Mutating a minibinder against a Pandoraea secretion chaperone

The target is a CesD/SycD/LcrH family type III secretion chaperone from Pandoraea. The site is a largely hydrophobic helical surface with neighbouring loops and several charged residues.

Target sequence: MMAAMSLDTAPPAPGADEAPAILSRFFESGGALRMLADLDEADLARVRAHACHRFAQGQIAAAQRVYFVLATLDQWSFDDWFGLGLCYQRLGQHEQALPCFAKAGLIHASDPRPPYLAGMSYEHAGNREFASKSYDATLRICAQQPQHDKLARSARARRDALNAPSDNTST

Starting binder, 63 residues: MPSSLFIDALEKGKLLNKKELAEVLKSDFGIPYSIFGGDDDIFDLLFKSFNRRIYRYKKKYLK

The predicted pose of the binder on its target:
Amino acid sequence: MMAAMSLDTAPPAPGADEAPAILSRFFESGGALRMLADLDEADLARVRAHACHRFAQGQIAAAQRVYFVLATLDQWSFDDWFGLGLCYQRLGQHEQALPCFAKAGLIHASDPRPPYLAGMSYEHAGNREFASKSYDATLRICAQQPQHDKLARSARARRDALNAPSDNTST
Amino acid sequence: MPSSLFIDALEKGKLLNKKELAEVLKSDFGIPYSIFGGDDDIFDLLFKSFNRRIYRYKKKYLK
């Protein structure tokens, strides 16, 4: 992401009726709100530490709100989308968790954790087909990466449990 | 009529008070004040950071 793209470049002089379009163009070009707010990584790290602390204390709804602010401040932050998804999942809000894990997976496509957690949320939401596909994606990412062997075993076990004996001859 | 409170403040070089920042966050960026849930430190961080941006913009492009 362009750390210096923000308002330090000479922004266009908007007409009164064009100001919302300027913000839309900024975000569409990949700009993040933290660039507008002159926030650095140390600032974000302190806010994230708050979220982690609340999560560890079992204050999941409070952690979710902090992660929401963080993900809004930087839509390119893997850690904050991943943390937000975990909060929603712990709250049983799987419909909200799934987009968070999808976003995290797009940011770091080689990280097998987002599709694994998405599989768990699909499972809890009763979507066995997408749960199985999510665990398959986990396994594809884990392939030839021994550091992920434990996660791969878990993903395989969950997928195999979903595929336990059923009548597949009708399809 | 456009309603970007943040762009207006930038163009005028006008630093925001806390109520005005809360209105900016809600109106322009979809962050209602209730999201902070009594975490005034996080809100105060944003307050200082947005005003620092306005100040730097004023020095660089206005007066």
């Amino acid at each position: 992401m362009m750390a210096a793209m923000s308002l330090d470049t000479a922004p266009p002089a908007p007409g009164a009726d064009e100001a919302p379009a300027i913000l839309s163009r900024f975000f569409e070009s990949g700009g993040a709100l933290r660039m507008l707010a002159d926030l650095d990584e140390a600032d974000l790290a302190r806010v994230r530490a708050h979220a982690c602390h609340r999560f560890a204390q079992g204050q999941i709804a409070a952690a979710q709100r902090v992660y929401f602010v963080l993900a809004t401040l930087d839509q390119w932050s893997f850690d904050d989308w991943f943390g937000l998804g975990l909060c929603y999942q712990r709250l049983g809000q799987h419909e909200q968790a799934l987009p968070c894990f999808a976003k995290a997976g797009l940011i770091h496509a080689s990280d097998p954790r987002p599709p694994y957690l998405a599989g768990m949320s699909y499972e809890h939401a009763g979507n066995r087909e997408f749960a199985s596909k999510s665990y398959d994606a986990t396994l594809r990412i884990c392939a030839q990466q021994p550091q992920h062997d434990k996660l791969a075993r878990s993903a395989r076990a969950r997928r195999d449990a979903l595929n336990a004996p059923s009548d597949n001859t009708s399809t | 009529m456009p309603s970007s409170l943040f762009i207006d403040a930038l163009e005028k070089g006008k630093l925001l008070n806390k109520k005005e920042l809360a209105e900016v966050l809600k109106s322009d960026f979809g962050i209602p004040y209730s999201i902070f849930g009594g975490d005034d430190d996080i809100f105060d961080l944003l307050f200082k950071s947005f005003n620092r941006r306005i100040y730097r913009y004023k020095k660089k492009y206005l007066k």

All structures and binding effects here are computed, not measured. Each round mutates the template, meaning the best binder so far.

Round 1 changes glutamate 11, which rests against target Pro14, to phenylalanine. After this mutation, predicted affinity is higher, and the variant becomes the template. The ring touches target Ala13, Pro14 and Ile22. The gain could come from added packing or from taking a charge off a nonpolar patch.

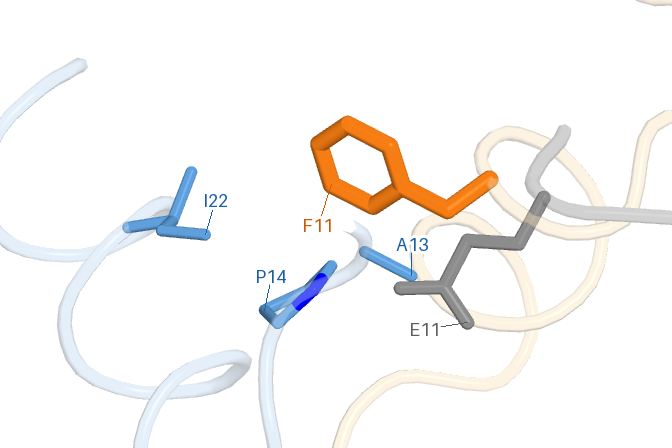
Glutamate 11 (old, gray) to phenylalanine (new, orange), with target Ala13, Pro14 and Ile22 in blue. Here and below, any dashes link polar atoms that lie close in one sampled model; the text goes by what most predictions agree on, which may be fewer bonds.

Round 2 changes glycine 37, which grazes target Arg65, to lysine, and isoleucine 42, on target Val47 and Val66, to leucine. The variant looks like a better binder in the model, and both mutations carry forward. Leu42 adds target Val69, while the backbones of binder Lys37 and Gly38 hydrogen-bond to target Arg65 and Arg54, respectively. Either mutation could be responsible.

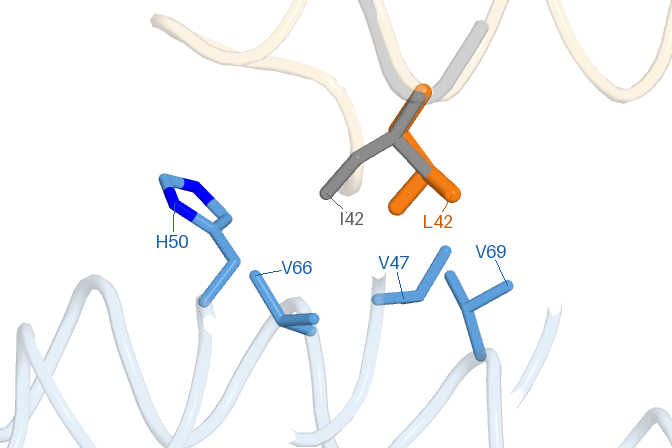
Isoleucine 42 to leucine, with target Val47, His50, Val66 and Val69.

Round 3 changes phenylalanine 11, now on target Ala13 and Pro14, to leucine, and phenylalanine 36, on target Val69, to methionine. The pair is predicted to be strongly affinity-lowering. Leu11 keeps only Pro14, Met36 hardly reaches Val69, and the backbone bonds from round 2 disappear. Losing either ring may be to blame.

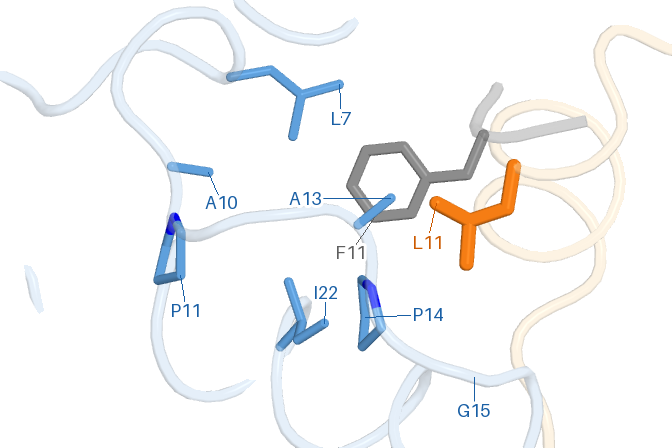
Phenylalanine 11 to leucine, with target Ala13, Pro14 and Ile22.

Round 4 changes leucine 42 to tyrosine and arginine 53 to aspartate. The leucine sits among the target valines; the arginine forms salt bridges with target Asp8 and Asp38. Set against the template, this variant is a far weaker predicted binder. The binder shifts, Tyr42 retains only target Val66, and Asp53 lies near target Asp38. Crowding and charge repulsion are both plausible causes.

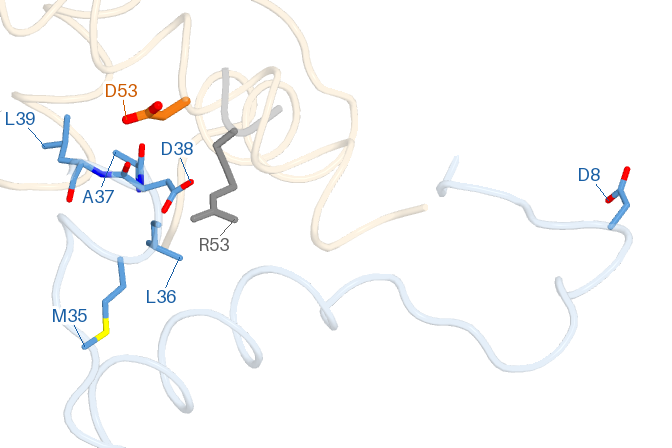
Arginine 53 to aspartate, with target Asp8, Ala37, Asp38 and Leu39.

Round 5 changes methionine 1, which skims target Pro20, to leucine, and isoleucine 7, on target Ala19 and Leu23, to phenylalanine. Modelled recognition of the target is poorer than in the template. Leu1 settles on Pro20, and Phe7 takes over target Leu23, Phe27 and Leu36 from binder Phe29, suggesting that the rings compete for one surface.

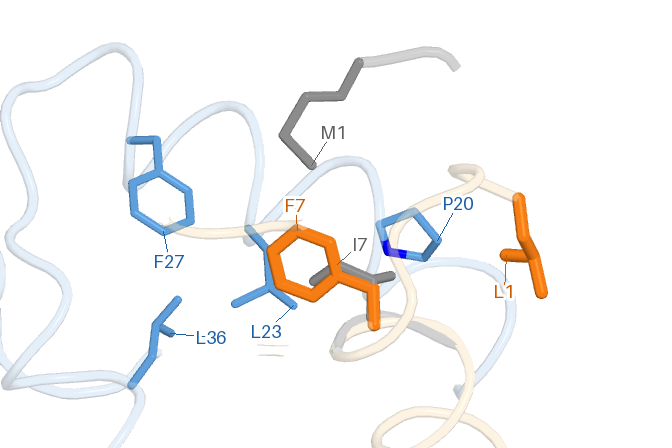
Methionine 1 to leucine and isoleucine 7 to phenylalanine, old binder overlaid on the new pose, with target Pro20, Leu23, Phe27 and Leu36.

Round 6 changes arginine 53 alone to phenylalanine. Besides its salt bridges, the arginine bonds to the backbone of target Met35. After this mutation, computed affinity is much lower. The ring lies against target Leu7, Leu36 and Asp38, but packing apparently cannot replace those polar interactions, which also fits round 4.

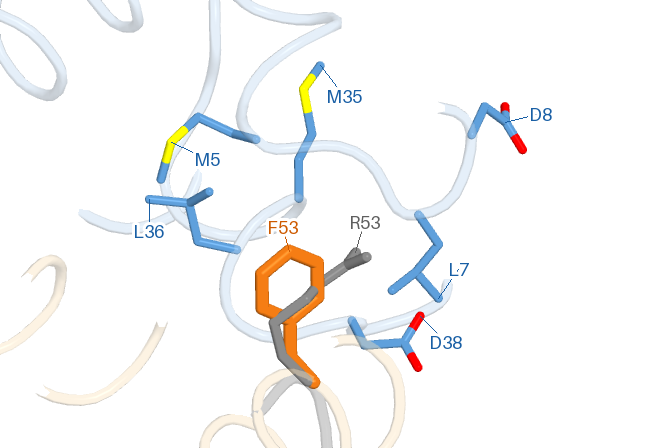
Arginine 53 to phenylalanine, with target Leu7, Asp8, Leu36 and Asp38.

Round 7 changes serine 4, on target Ala19, to tryptophan, and leucine 42, on the target valines, to methionine. In the prediction, this looks like a much worse binder. Trp4 adds target Pro20, but Met42 loses target Val47, and binder Arg53 loses its bridge to target Asp8. The valines may prefer a branched partner, though the bulky tryptophan could equally be responsible.

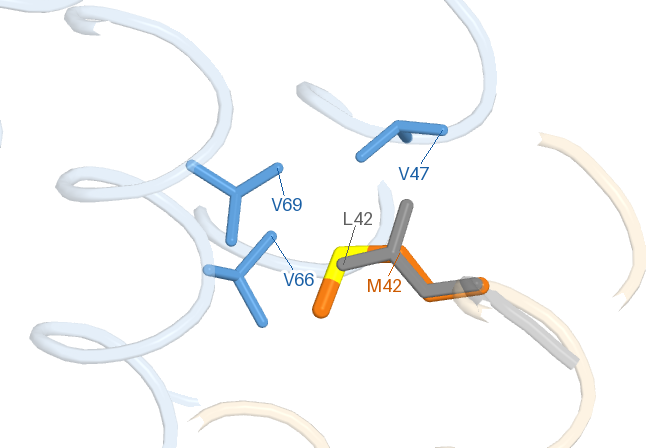
Leucine 42 to methionine, with target Val47, Val66 and Val69.

Round 8 changes isoleucine 31, a loop residue touching target Thr72, to leucine. The mutation is predicted to be affinity-preserving, so the template stays. Leu31 also reaches target Phe68 and Val69, but the extra contacts bring no clear benefit.

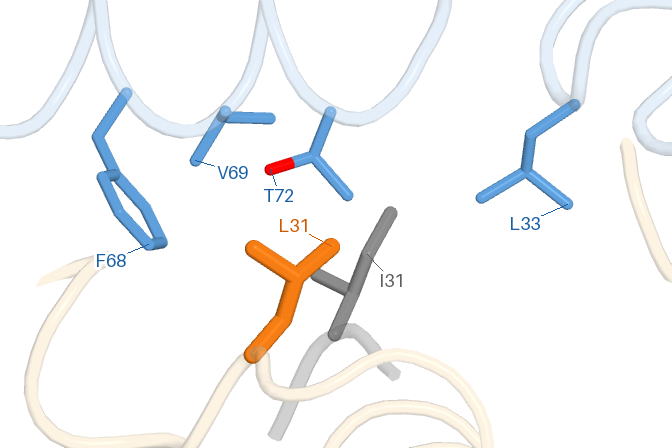
Isoleucine 31 to leucine, with target Phe68, Val69 and Thr72.

Round 9 changes phenylalanine 11, on target Ala13 and Pro14, to serine. Set against the template, the variant is a roughly equivalent predicted binder and is not kept. Ser11 only brushes target Ala19. The ring therefore seems dispensable: round 1 may have gained mainly by removing glutamate, and round 3 may have suffered mainly from losing binder Phe36.

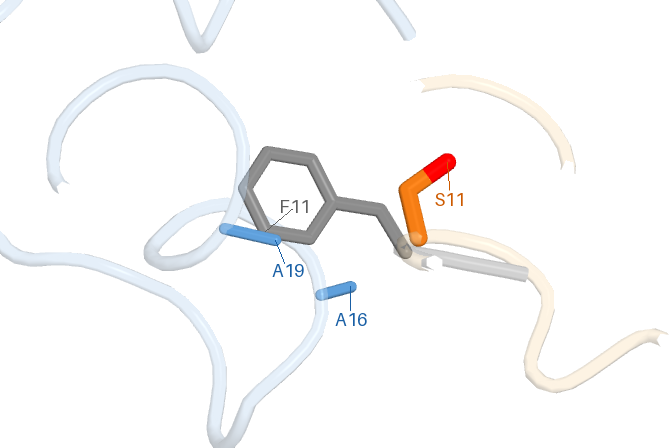
Phenylalanine 11 to serine, old binder overlaid on the new pose, with target Ala16 and Ala19.

Round 10 changes tyrosine 57, which hydrogen-bonds to the backbone of target Pro11, to phenylalanine. Predicted recognition about equals that of the template, which stays. Without the hydroxyl the bond is gone and contact with Pro11 is faint, so that bond probably contributes little.

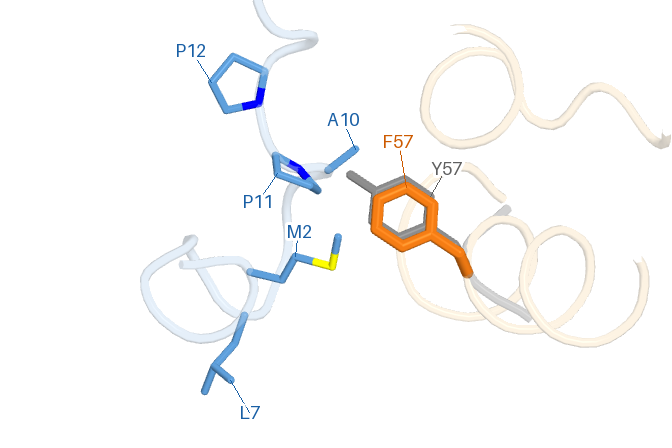
Tyrosine 57 to phenylalanine, with target Ala10, Pro11 and Pro12.

Round 11 changes aspartate 39 to glutamate. The aspartate hydrogen-bonds to target His50 and pairs with target Arg54. After this mutation, expected affinity is higher, making this the new template. Glu39 keeps both interactions and also packs against target His50 and Val66. Its extra methylene likely improves the fit while preserving the charge, though contacts also rearrange along the binder's first helix.

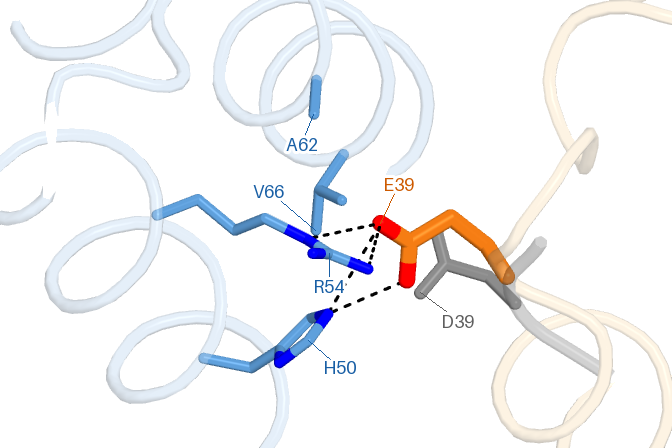
Aspartate 39 to glutamate, with target His50, Arg54, Ala62 and Val66.

Round 12 changes phenylalanine 50, which lies against target Leu33, Leu36 and Ala37, to serine. The modelled variant looks like a far worse binder. Ser50 makes no lasting contact, and the binder moves on the target. The ring probably anchors the binder's third helix on this hydrophobic patch.

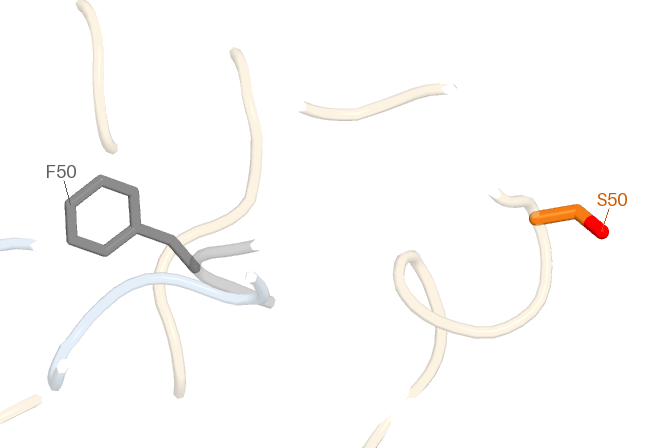
Phenylalanine 50 to serine, old binder overlaid on the new pose.

Round 13 changes lysine 37, now only grazing target Arg65, to arginine. The mutation is computed to be affinity-preserving, and lysine stays. Arg37 bonds to Arg65 through its backbone but also puts like charges close together, so the effects may cancel.

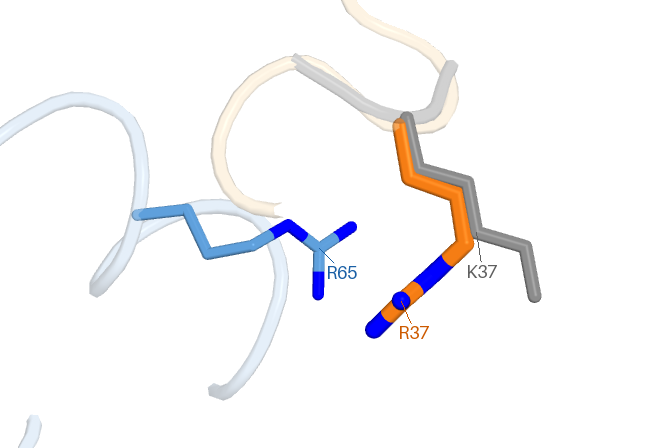
Lysine 37 to arginine, with target Arg65.

Round 14 changes arginine 56, salt-bridged to target Asp38, to serine. Against the template, this is predicted to be an about equivalent binder, and it is not adopted. Ser56 has no persistent target contact. The bridge may be redundant because binder Arg52 and Arg53 engage the same aspartate.

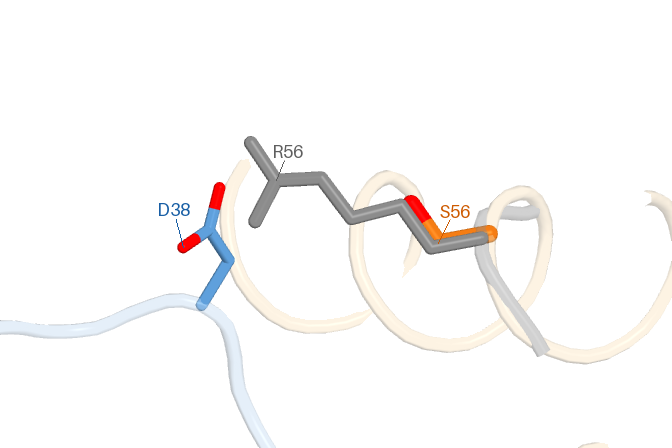
Arginine 56 to serine, with target Asp38.

Round 15 changes phenylalanine 29, on target Phe27 and Leu33, to tryptophan, and tyrosine 61, bonded to the backbone of target Asp8, to lysine. Predicted recognition is poorer than in the template. Trp29 keeps only Leu33, Lys61 disengages, and binder Phe6 loses target Leu23, Leu33 and Leu36. The larger ring may disturb neighbouring packing, but the lost hydrogen bond could matter too.

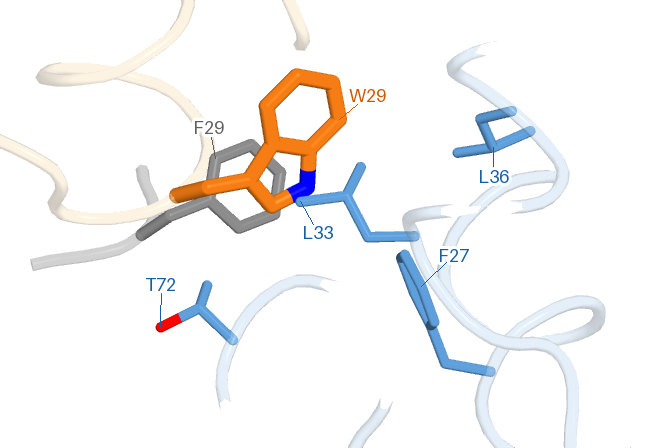
Phenylalanine 29 to tryptophan, with target Phe27, Leu33, Leu36 and Thr72.

Round 16 changes glycine 30, in glancing contact with target Phe68, to tyrosine. After this mutation, predicted affinity is about the same, and glycine stays. Tyr30 also scarcely meets Phe68, so its ring seems to add little useful surface.

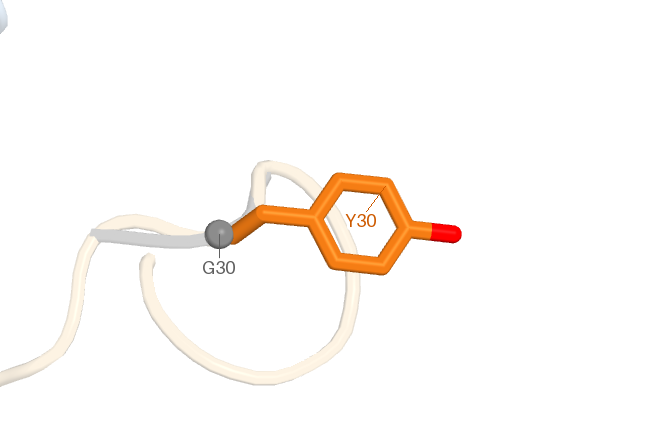
Glycine 30 to tyrosine.

The best design is the round 11 template, predicted to bind far better than the start. It carries glutamate 11 to phenylalanine, glycine 37 to lysine, aspartate 39 to glutamate and isoleucine 42 to leucine.

Final sequence: MPSSLFIDALFKGKLLNKKELAEVLKSDFGIPYSIFKGEDDLFDLLFKSFNRRIYRYKKKYLK

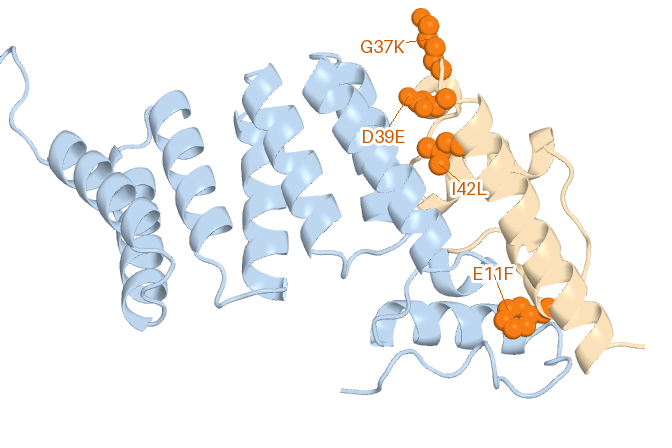
The final complex, target pale blue and binder pale orange, with side chains that differ from the start as orange spheres.

The predictions most clearly favor a binder with Phe50 on target Leu33, Leu36 and Ala37, a positive Arg53 near target Asp8 and Asp38, and glutamate rather than aspartate at 39, facing target His50 and Arg54. Paired mutations suggest, less firmly, leucine at 42 for the target valines, phenylalanine at 29 and 36, and isoleucine at 7. Binder position 11 accepts phenylalanine or serine, while 30, 31, 37, 56 and 57 tolerate the single substitutions tried.

The predictions argue against glutamate at binder position 11, a small polar residue at 50, losing the positive charge at 53 and, tentatively, bulkier side chains at 7, 29 and 42. Overall, they favor well-fitted hydrophobic side chains on the target's helices, with complementary charges beside them.